The target was the archaeal large ribosomal subunit protein eL33: MFTMRAIVKNFRRGRNRTRSNQLVLDIAKITSARDAYRMIGRKVLITLPAGKKLIGKIISTHGSKGRVRAHFQKGLPGDALGVKAVISD

The starting binder was an antibody Fv: VH: EVQLVESGGGLVKPGGSLKLSCAASGFTFSDYWMSWVRQSPEKRLEWVATINHDGDDKYYPDSVKGRFTISRDNAKNTLYLQMSSLRSDDTAIYYCTRLANYDDYRTYWGQGTILTVSS VL: DIVVTQSPKFMSTSAGDRVSITCKARQDVHYYMNWYQQKPGQSPKLLIYRASKRNTGVPDRFTGSGSGTDFTLTISSVQSEDVADYFCQQDKGDTMTFGAGTKLELK

Predicted starting complex, target first:
Amino acid sequence: MFTMRAIVKNFRRGRNRTRSNQLVLDIAKITSARDAYRMIGRKVLITLPAGKKLIGKIISTHGSKGRVRAHFQKGLPGDALGVKAVISD
Amino acid sequence: EVQLVESGGGLVKPGGSLKLSCAASGFTFSDYWMSWVRQSPEKRLEWVATINHDGDDKYYPDSVKGRFTISRDNAKNTLYLQMSSLRSDDTAIYYCTRLANYDDYRTYWGQGTILTVSS
Amino acid sequence: DIVVTQSPKFMSTSAGDRVSITCKARQDVHYYMNWYQQKPGQSPKLLIYRASKRNTGVPDRFTGSGSGTDFTLTISSVQSEDVADYFCQQDKGDTMTFGAGTKLELK
């Protein structure tokens, strides 16, 4: 199983949304947009402070420095910011 | 089935311009980054441009920077390469390629279109 | 640009022989190395992706190996239809570069 560490940096906000199903992730050792593009399709596991686990998928690059956006099935609580994430298959 | 079909090649004099097209089918075009790669008469392969999924970011090597512009029209599933200030060493077969990601690790190539730059 | 050095430039061999083609990247490219076969009048055909994975329809005699900086394409028993040019291609970061190619011929 291939895994990578990531940190939740931001919620990805739409133009008129108050909650987002998307997070911006900073992935260890991924520093270019093209390397970020290669991550599209990977699963993301987040463990919230209360222990709840959420599963998402990397869907897009974010900027030119290797960040990505991940989409989750449900709206994300505010306590997801700064949480460690695991990128897997 | 992924298909990439290049067109628009031809014979151009030095200093001239030409626009290449690549029609894409068999996949969601707007999800994928695309590139142009050329092959010289000596069979050397050289990357010449990359564009991201929505066209906001474009990448070029120094050899073509300022002379070539990659673009895309996601509504028409078409990739473009606008070439200007053409030189004899731009003579090549130009291939349209789809870049790999985790959803599909394979690269896909068209059949190519020929550009000849000659006086 | 990550320079990729491919060798040998030419290879003349007998049918049934085992042959190897190498590519060396000047920087770590992890497993982002592809191998292509090109026959006269055709576009490059993807043989191997992610250093070691065979593309659909590629015979088992083609094997890719290596990671990081050193990569090898091996043909375990060369067939007459394998006469072609072979290229490696690194795809790390925002650039891609190709090896100069290897022409494989049969004696």

Binder residues are marked HC (heavy chain) or LC (light chain) and numbered sequentially along each chain; unmarked residues belong to the target. The structures and binding effects described here may be plausible, but all were computed and none was measured.

The site combined a helical stretch (Ala33, Arg34, Tyr37, Arg38), the loop residue Ile40, and strand residues Gly41, Arg42 and Lys57, with Phe2 and Asp89 in nearby loops. In the starting model, HC Trp33 of CDR-H1 lay against Ala33, Arg34 and Tyr37, and it and HC Leu99 made backbone hydrogen bonds to Tyr37. Further along CDR-H3, HC Asn101, HC Tyr102 and HC Asp103 followed the target from Tyr37 to Arg42. LC Asp91 of CDR-L3 formed salt bridges with Arg34 and Arg38.

Trial 1 combined HC D103T, LC Y32F and LC D91W, and was predicted to impair binding relative to the starting design. HC Thr103 kept the backbone hydrogen bond with Ile40 but lost the salt bridge to Lys57. In CDR-L1, LC Phe32 rested on Arg38 as the tyrosine had. LC Trp91 packed against Arg34, Tyr37 and Arg38 in place of the aspartate's salt bridges, and HC Tyr102 lost its hydrogen bond to Asp89. Giving up charge pairing on a basic surface was a plausible cost, though no single mutation could be blamed.

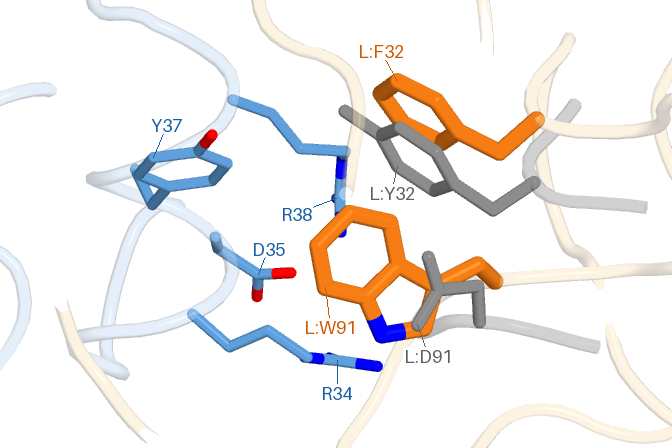
LC D91W and LC Y32F near Arg34, Tyr37 and Arg38, with old side chains in gray, new ones in orange and target residues in blue. Here and below, any dashes link polar atoms that lie close in one sampled model; only those that persist from model to model count as bonds in the text.

In trial 2, LC G93L in CDR-L3 was also predicted to impair binding. The glycine had made a backbone hydrogen bond to Asp35, whereas the leucine only grazed Arg34 and Arg38. A new backbone bond from LC Lys92 to Arg38 did not make up the difference. The loop may have needed glycine's flexibility to reach Asp35.

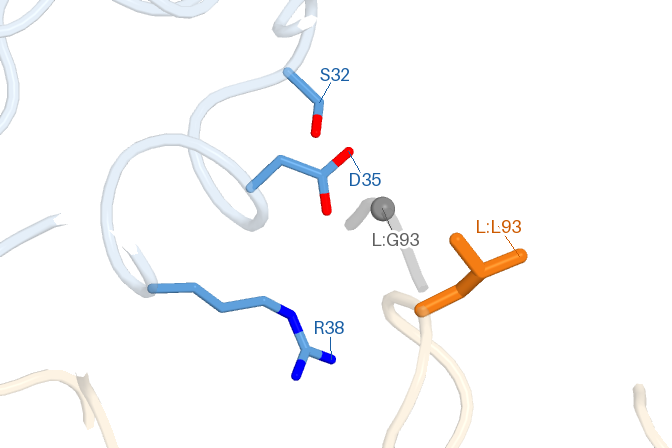
LC G93L beside Ser32, Asp35 and Arg38.

Trial 3 tested HC N101V, which was predicted to impair binding. The asparagine had hydrogen-bonded to Tyr37 and fitted against Tyr37, Arg38 and Ile40; valine retained only the packing on Tyr37. HC Asp103 also lost its backbone bond with Ile40, suggesting that a branched, nonpolar side chain here disturbed the neighbouring loop residues.

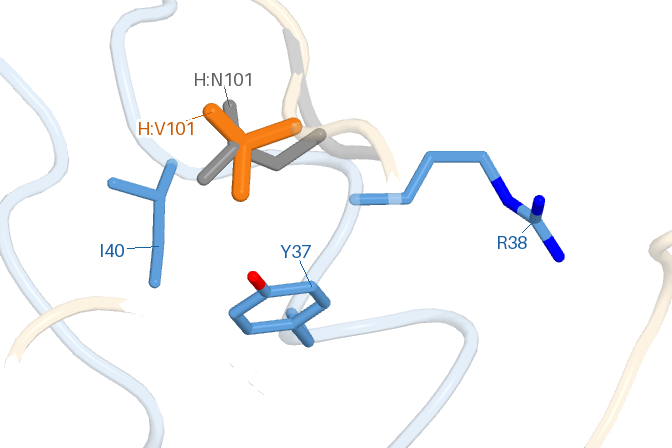
HC N101V with Tyr37, Arg38 and Ile40.

Trial 4 brought together HC Y102W, HC D103N and LC R50I, a set predicted to improve binding. HC Trp102 preserved the backbone bonds with Arg38 and Ile40 and the packing on Gly41, Arg42 and Asp89, but not the hydrogen bond to Asp89. HC Asn103 kept its backbone bond with Ile40 while giving up the Lys57 salt bridge. In CDR-L2, LC Arg50 had made no stable contact, whereas the isoleucine packed on Phe2, as LC Lys53 now did too. Hydrophobic contact and one less positive charge facing a basic target may have helped, but the contributions could not be separated. This variant became the current lead.

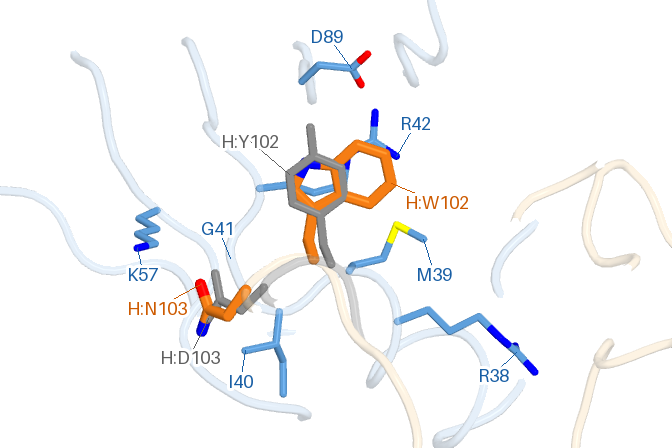
HC Y102W and HC D103N with Arg38, Ile40, Arg42, Lys57 and Asp89.

In trial 5, HC W102S was predicted to improve binding further. Serine kept the backbone bonds and the packing on Gly41 and Arg42, and although it no longer touched Asp89, it added hydrogen bonds to Arg42 and the backbone of Arg38. Nearby, HC Tyr105 gained a hydrogen bond to Asp89 and LC Tyr32 gained one to Arg42. The small hydroxyl side chain apparently let a polar network form, outweighing the lost packing of LC Ile50 and LC Lys53 on Phe2 and of LC Asp91 on Arg38. The mutation was carried forward into the current lead.

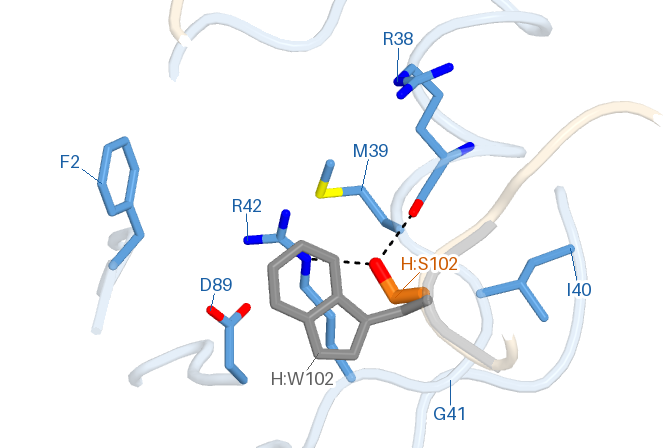
HC W102S with Arg38, Ile40, Gly41, Arg42 and Asp89.

HC N101F, in trial 6, was predicted to impair binding severely. In the current lead, HC Asn101 packed against Tyr37, Arg38 and Ile40, though without its earlier hydrogen bond. Phenylalanine touched only Tyr37. The backbone bonds from HC Trp33 and HC Leu99 to Tyr37 disappeared, as did the bond from the HC Ser102 side chain to Arg38. New contacts elsewhere, including a salt bridge from LC Asp28 to Lys29, did not compensate. The ring probably did not fit the space that asparagine had occupied.

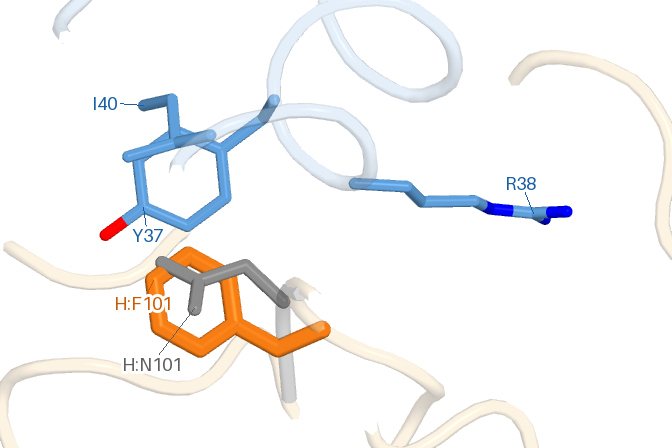
HC N101F with Tyr37, Arg38 and Ile40.

Trial 7 made HC Y105W in CDR-H3, and the mutation was predicted to impair binding. The tyrosine's hydrogen bond to Asp89 gave way to glancing contact with Arg38 and Arg42, and LC Tyr32 lost its bond to Arg42. An aromatic ring alone seemed insufficient without a polar group placed to reach Asp89.

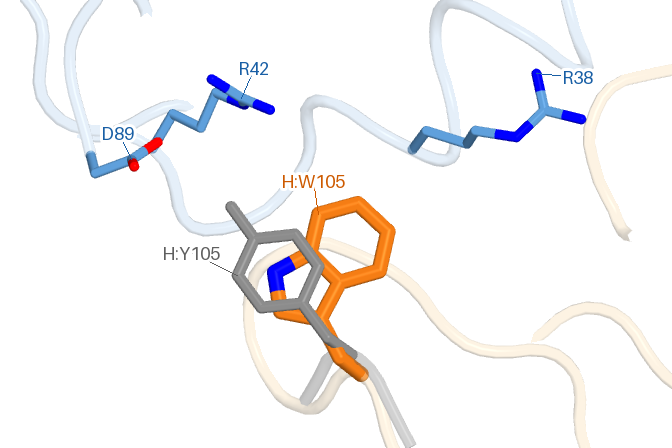
HC Y105W near Arg38, Arg42 and Asp89.

For trial 8, HC H53W, LC D91N and LC G93A together were predicted to impair binding greatly. Beforehand, HC His53 in CDR-H2 had only brushed Thr61 and LC Gly93 had only brushed Arg34, while LC Asp91 held a salt bridge to Arg34 and a backbone bond to Arg38. The variant could not be placed reliably on the target, so its contacts offered no explanation. Lost charge and added bulk were both possible causes.

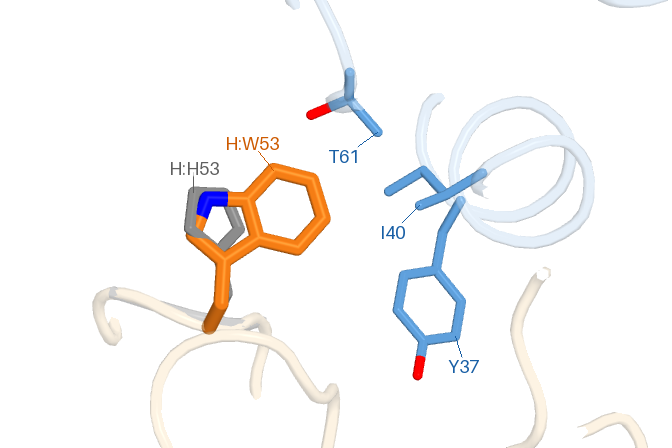
HC H53W near Tyr37, Ile40 and Thr61, with the variant laid onto the earlier design's pose.

Trial 9, comprising HC D31S, HC N101S and LC Y31H, was predicted to impair binding sharply. HC Ser31 in CDR-H1 gained a backbone bond to Tyr37, which the aspartate had hardly touched. However, HC Ser101 made little of the asparagine's packing, and LC His31 in CDR-L1 stayed on Phe2 without the tyrosine's hydrogen bond to Arg42. HC Trp33 and HC Leu99 lost their bonds to Tyr37, and HC Ser102 lost its backbone pairing with Arg38 despite gaining other contacts. The pattern resembled trial 6, which pointed toward HC position 101 without isolating it.

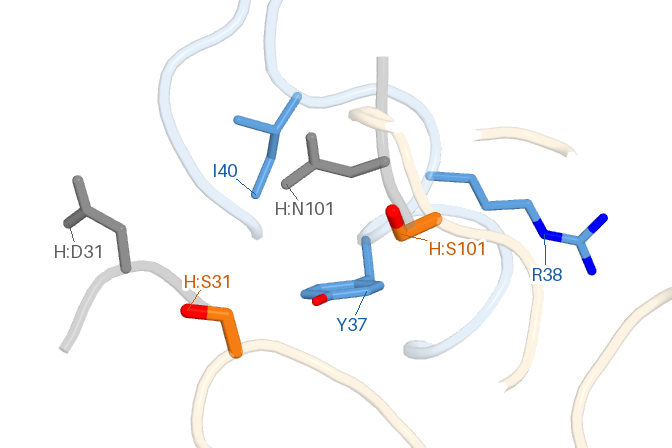
HC N101S and HC D31S with Tyr37, Arg38 and Ile40.

In trial 10, HC S102L was predicted to impair binding by a wide margin. Leucine still packed on Gly41 and Arg42 but made none of serine's hydrogen bonds, even those through the backbone. Tyr37 lost its bonds from HC Trp33 and HC Leu99 and its packing with HC Asn101, while new contacts formed at HC His53, HC Leu99 and HC Ala100. Size alone was an unlikely cause, since tyrosine and tryptophan had both preserved the backbone pairing. Leucine's branched shape and lack of a polar group may have mattered more.

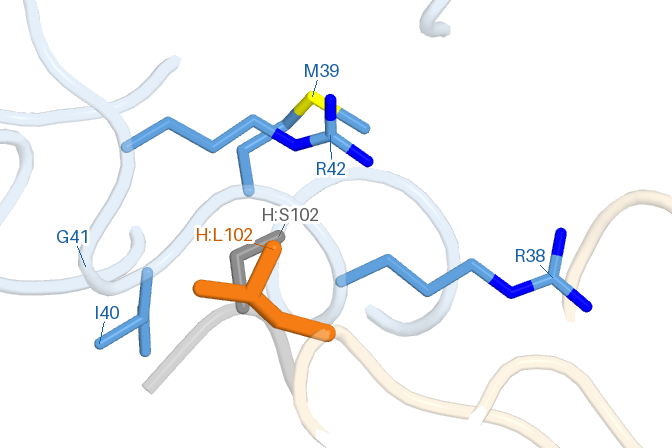
HC S102L with Arg38, Ile40, Gly41 and Arg42.

Trial 11 introduced HC A100D in CDR-H3 and was predicted to impair binding. The alanine had made only faint contact with Arg34 and Tyr37, whereas the aspartate formed salt bridges with Arg34 and Arg38. HC Leu99 also gained packing on Arg34, and LC Gly93 a backbone bond to Asp35. These gains did not explain the result. Desolvating a carboxylate, or competing with LC Asp91 for Arg34, might have cost more than the new pairs returned.

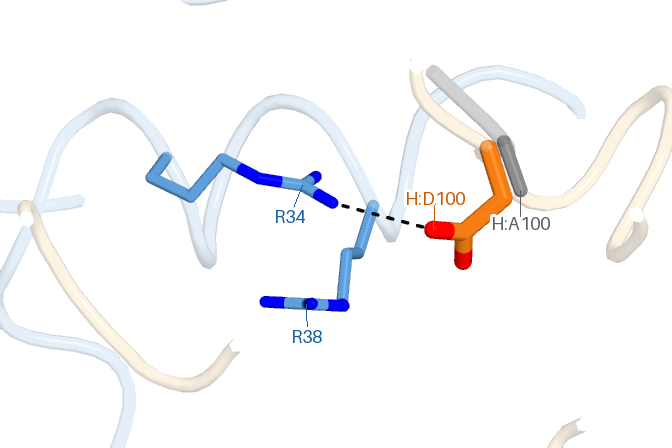
HC A100D with Arg34 and Arg38.

With LC D91G alone, trial 12 was predicted to impair binding. The backbone bond to Arg38 survived, but the salt bridge to Arg34 was gone and no other contact changed. This was the cleanest evidence that the carboxylate contributed, though glycine may also have loosened the loop.

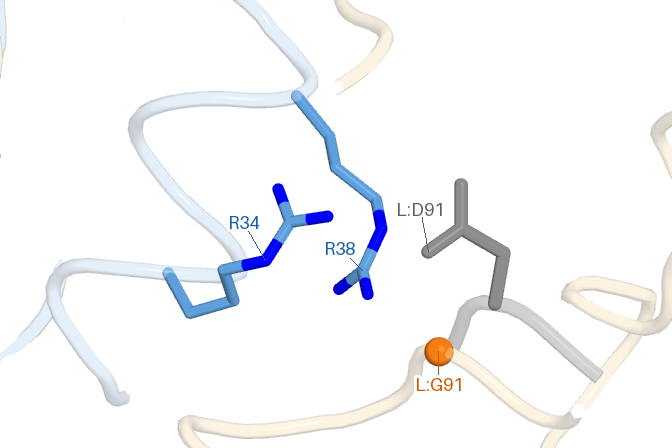
LC D91G with Arg34 and Arg38.

Trial 13 tested HC N101M, which was predicted to impair binding substantially. Like valine and phenylalanine, methionine packed on Tyr37 but not on Arg38 or Ile40. HC Trp33 and HC Leu99 again lost their bonds to Tyr37, and HC Ser102 traded its backbone pairing with Ile40 for a side-chain bond. Added packing by HC His53 and HC Leu99 did not offset this. Even a flexible nonpolar side chain seemed unable to stand in for the compact amide.

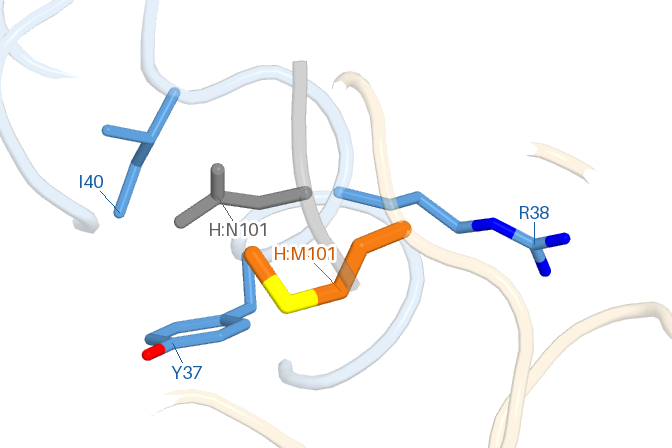
HC N101M with Tyr37, Arg38 and Ile40.

In trial 14, HC Y105K was predicted to leave binding about unchanged. Lysine replaced the hydrogen bond to Asp89 with a salt bridge, while LC Tyr32 lost its bond to Arg42. Taken with the tryptophan result, this suggested that reaching Asp89 mattered more than having a ring. The current lead kept its tyrosine.

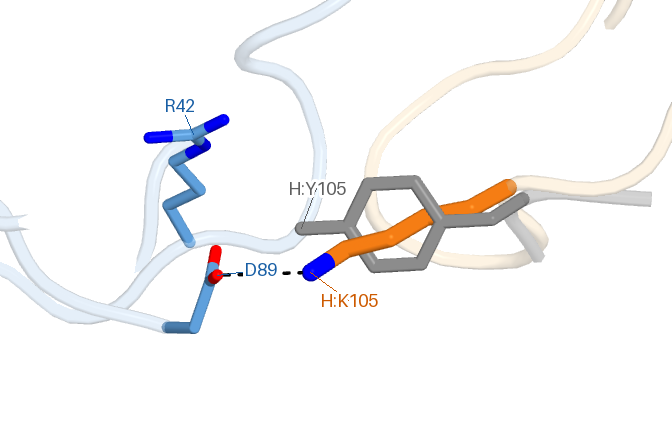
HC Y105K with Arg42 and Asp89.

Trial 15 combined HC N101G, HC N103S and LC D94G, and was predicted to impair binding markedly. HC Gly101 barely reached Arg38. In the current lead, HC Asn103 had packed on Ile40, paired with its backbone and hydrogen-bonded to Lys57; serine made no lasting contact. LC position 94 in CDR-L3 was peripheral before and after. The binder shifted on the target, gaining contacts through HC Asp31, HC Leu99 and HC Ala100 but losing the original bonds to Tyr37 and the backbone pairing of HC Ser102 with Arg38. Trimming the asparagines probably unseated CDR-H3, although the mutations were not tested separately.

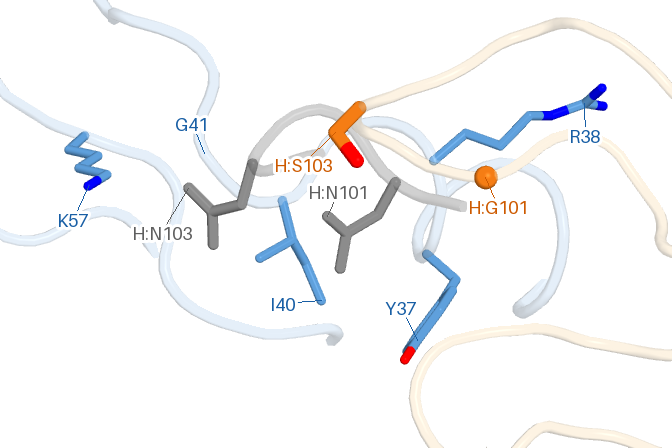
HC N101G and HC N103S with Tyr37, Arg38, Ile40 and Lys57.

HC W33N, in trial 16, was predicted to impair binding drastically. The tryptophan had covered Ala33, Arg34 and Tyr37 and made a backbone bond to Tyr37. With asparagine, no dependable binding arrangement emerged. The broad indole face was probably an anchor on the helix that a small polar side chain could not replace.

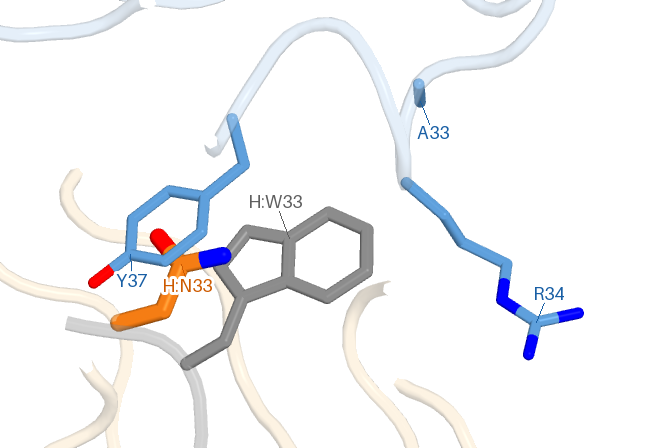
HC W33N with Ala33, Arg34 and Tyr37.

Trial 17 joined HC S102R, HC N103R and LC D91N, and was predicted to impair binding heavily. The original residues had supplied hydrogen bonds to Arg38, Ile40, Arg42 and Lys57 and the salt bridge to Arg34. The variant's position on the target was too uncertain for new contacts to be read. Adding arginines and removing an acid opposite so many basic residues plausibly caused repulsion, but the individual effects remained unknown.

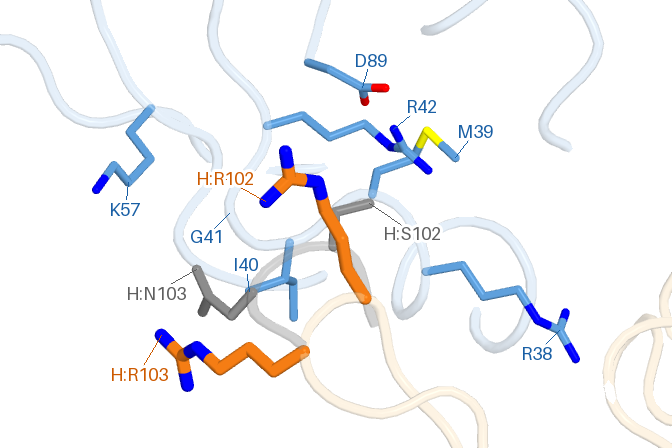
HC S102R and HC N103R with Arg38, Ile40, Arg42, Lys57 and Asp89.

The best design overall came from trial 5 and differed from the start by HC Y102S, HC D103N and LC R50I: VH: EVQLVESGGGLVKPGGSLKLSCAASGFTFSDYWMSWVRQSPEKRLEWVATINHDGDDKYYPDSVKGRFTISRDNAKNTLYLQMSSLRSDDTAIYYCTRLANSNDYRTYWGQGTILTVSS VL: DIVVTQSPKFMSTSAGDRVSITCKARQDVHYYMNWYQQKPGQSPKLLIYIASKRNTGVPDRFTGSGSGTDFTLTISSVQSEDVADYFCQQDKGDTMTFGAGTKLELK

It was predicted to bind far better than the starting design, with moderate confidence in the modelled interface.

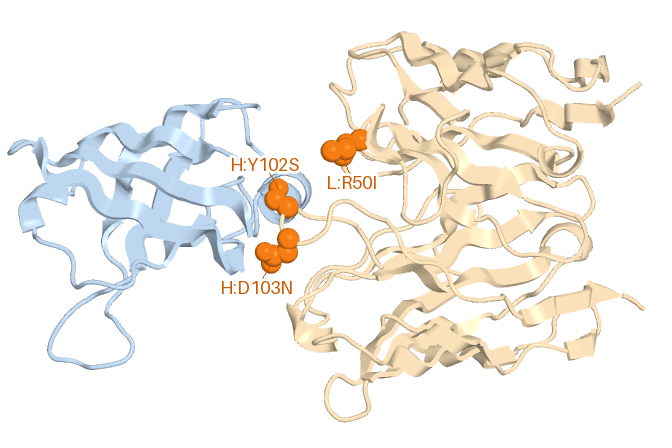
The final complex, with the target in pale blue, the binder in pale orange and side chains that differ from the start as orange spheres.

The predictions favored a binder that gripped the helix and ran CDR-H3 closely along the backbone at Arg38 and Ile40. On the helix, that meant a large aromatic at HC 33, intact backbone bonds from HC Trp33 and HC Leu99 to Tyr37, and an acid at LC 91 for Arg34. In CDR-H3, they favored asparagine at HC 101, where every replacement tried was part of a poorer design, and a small hydroxyl side chain at HC 102. HC 105 needed a group able to reach Asp89, either tyrosine or lysine. LC Tyr31 and LC Tyr32 added hydrogen bonds to Arg42. HC Asn103 and LC Ile50 were supported only as part of a combination, and the isoleucine's contact with Phe2 did not persist.

The predictions argued against nonpolar replacements at HC 101, leucine at HC 102 or LC 93, tryptophan at HC 105 and, less directly, arginines at HC 102 and HC 103. An extra acid at HC 100 was also disfavored, despite the basic site. New contacts did not pay when they came at the expense of the hydrogen bonds around Tyr37, Arg38 and Ile40.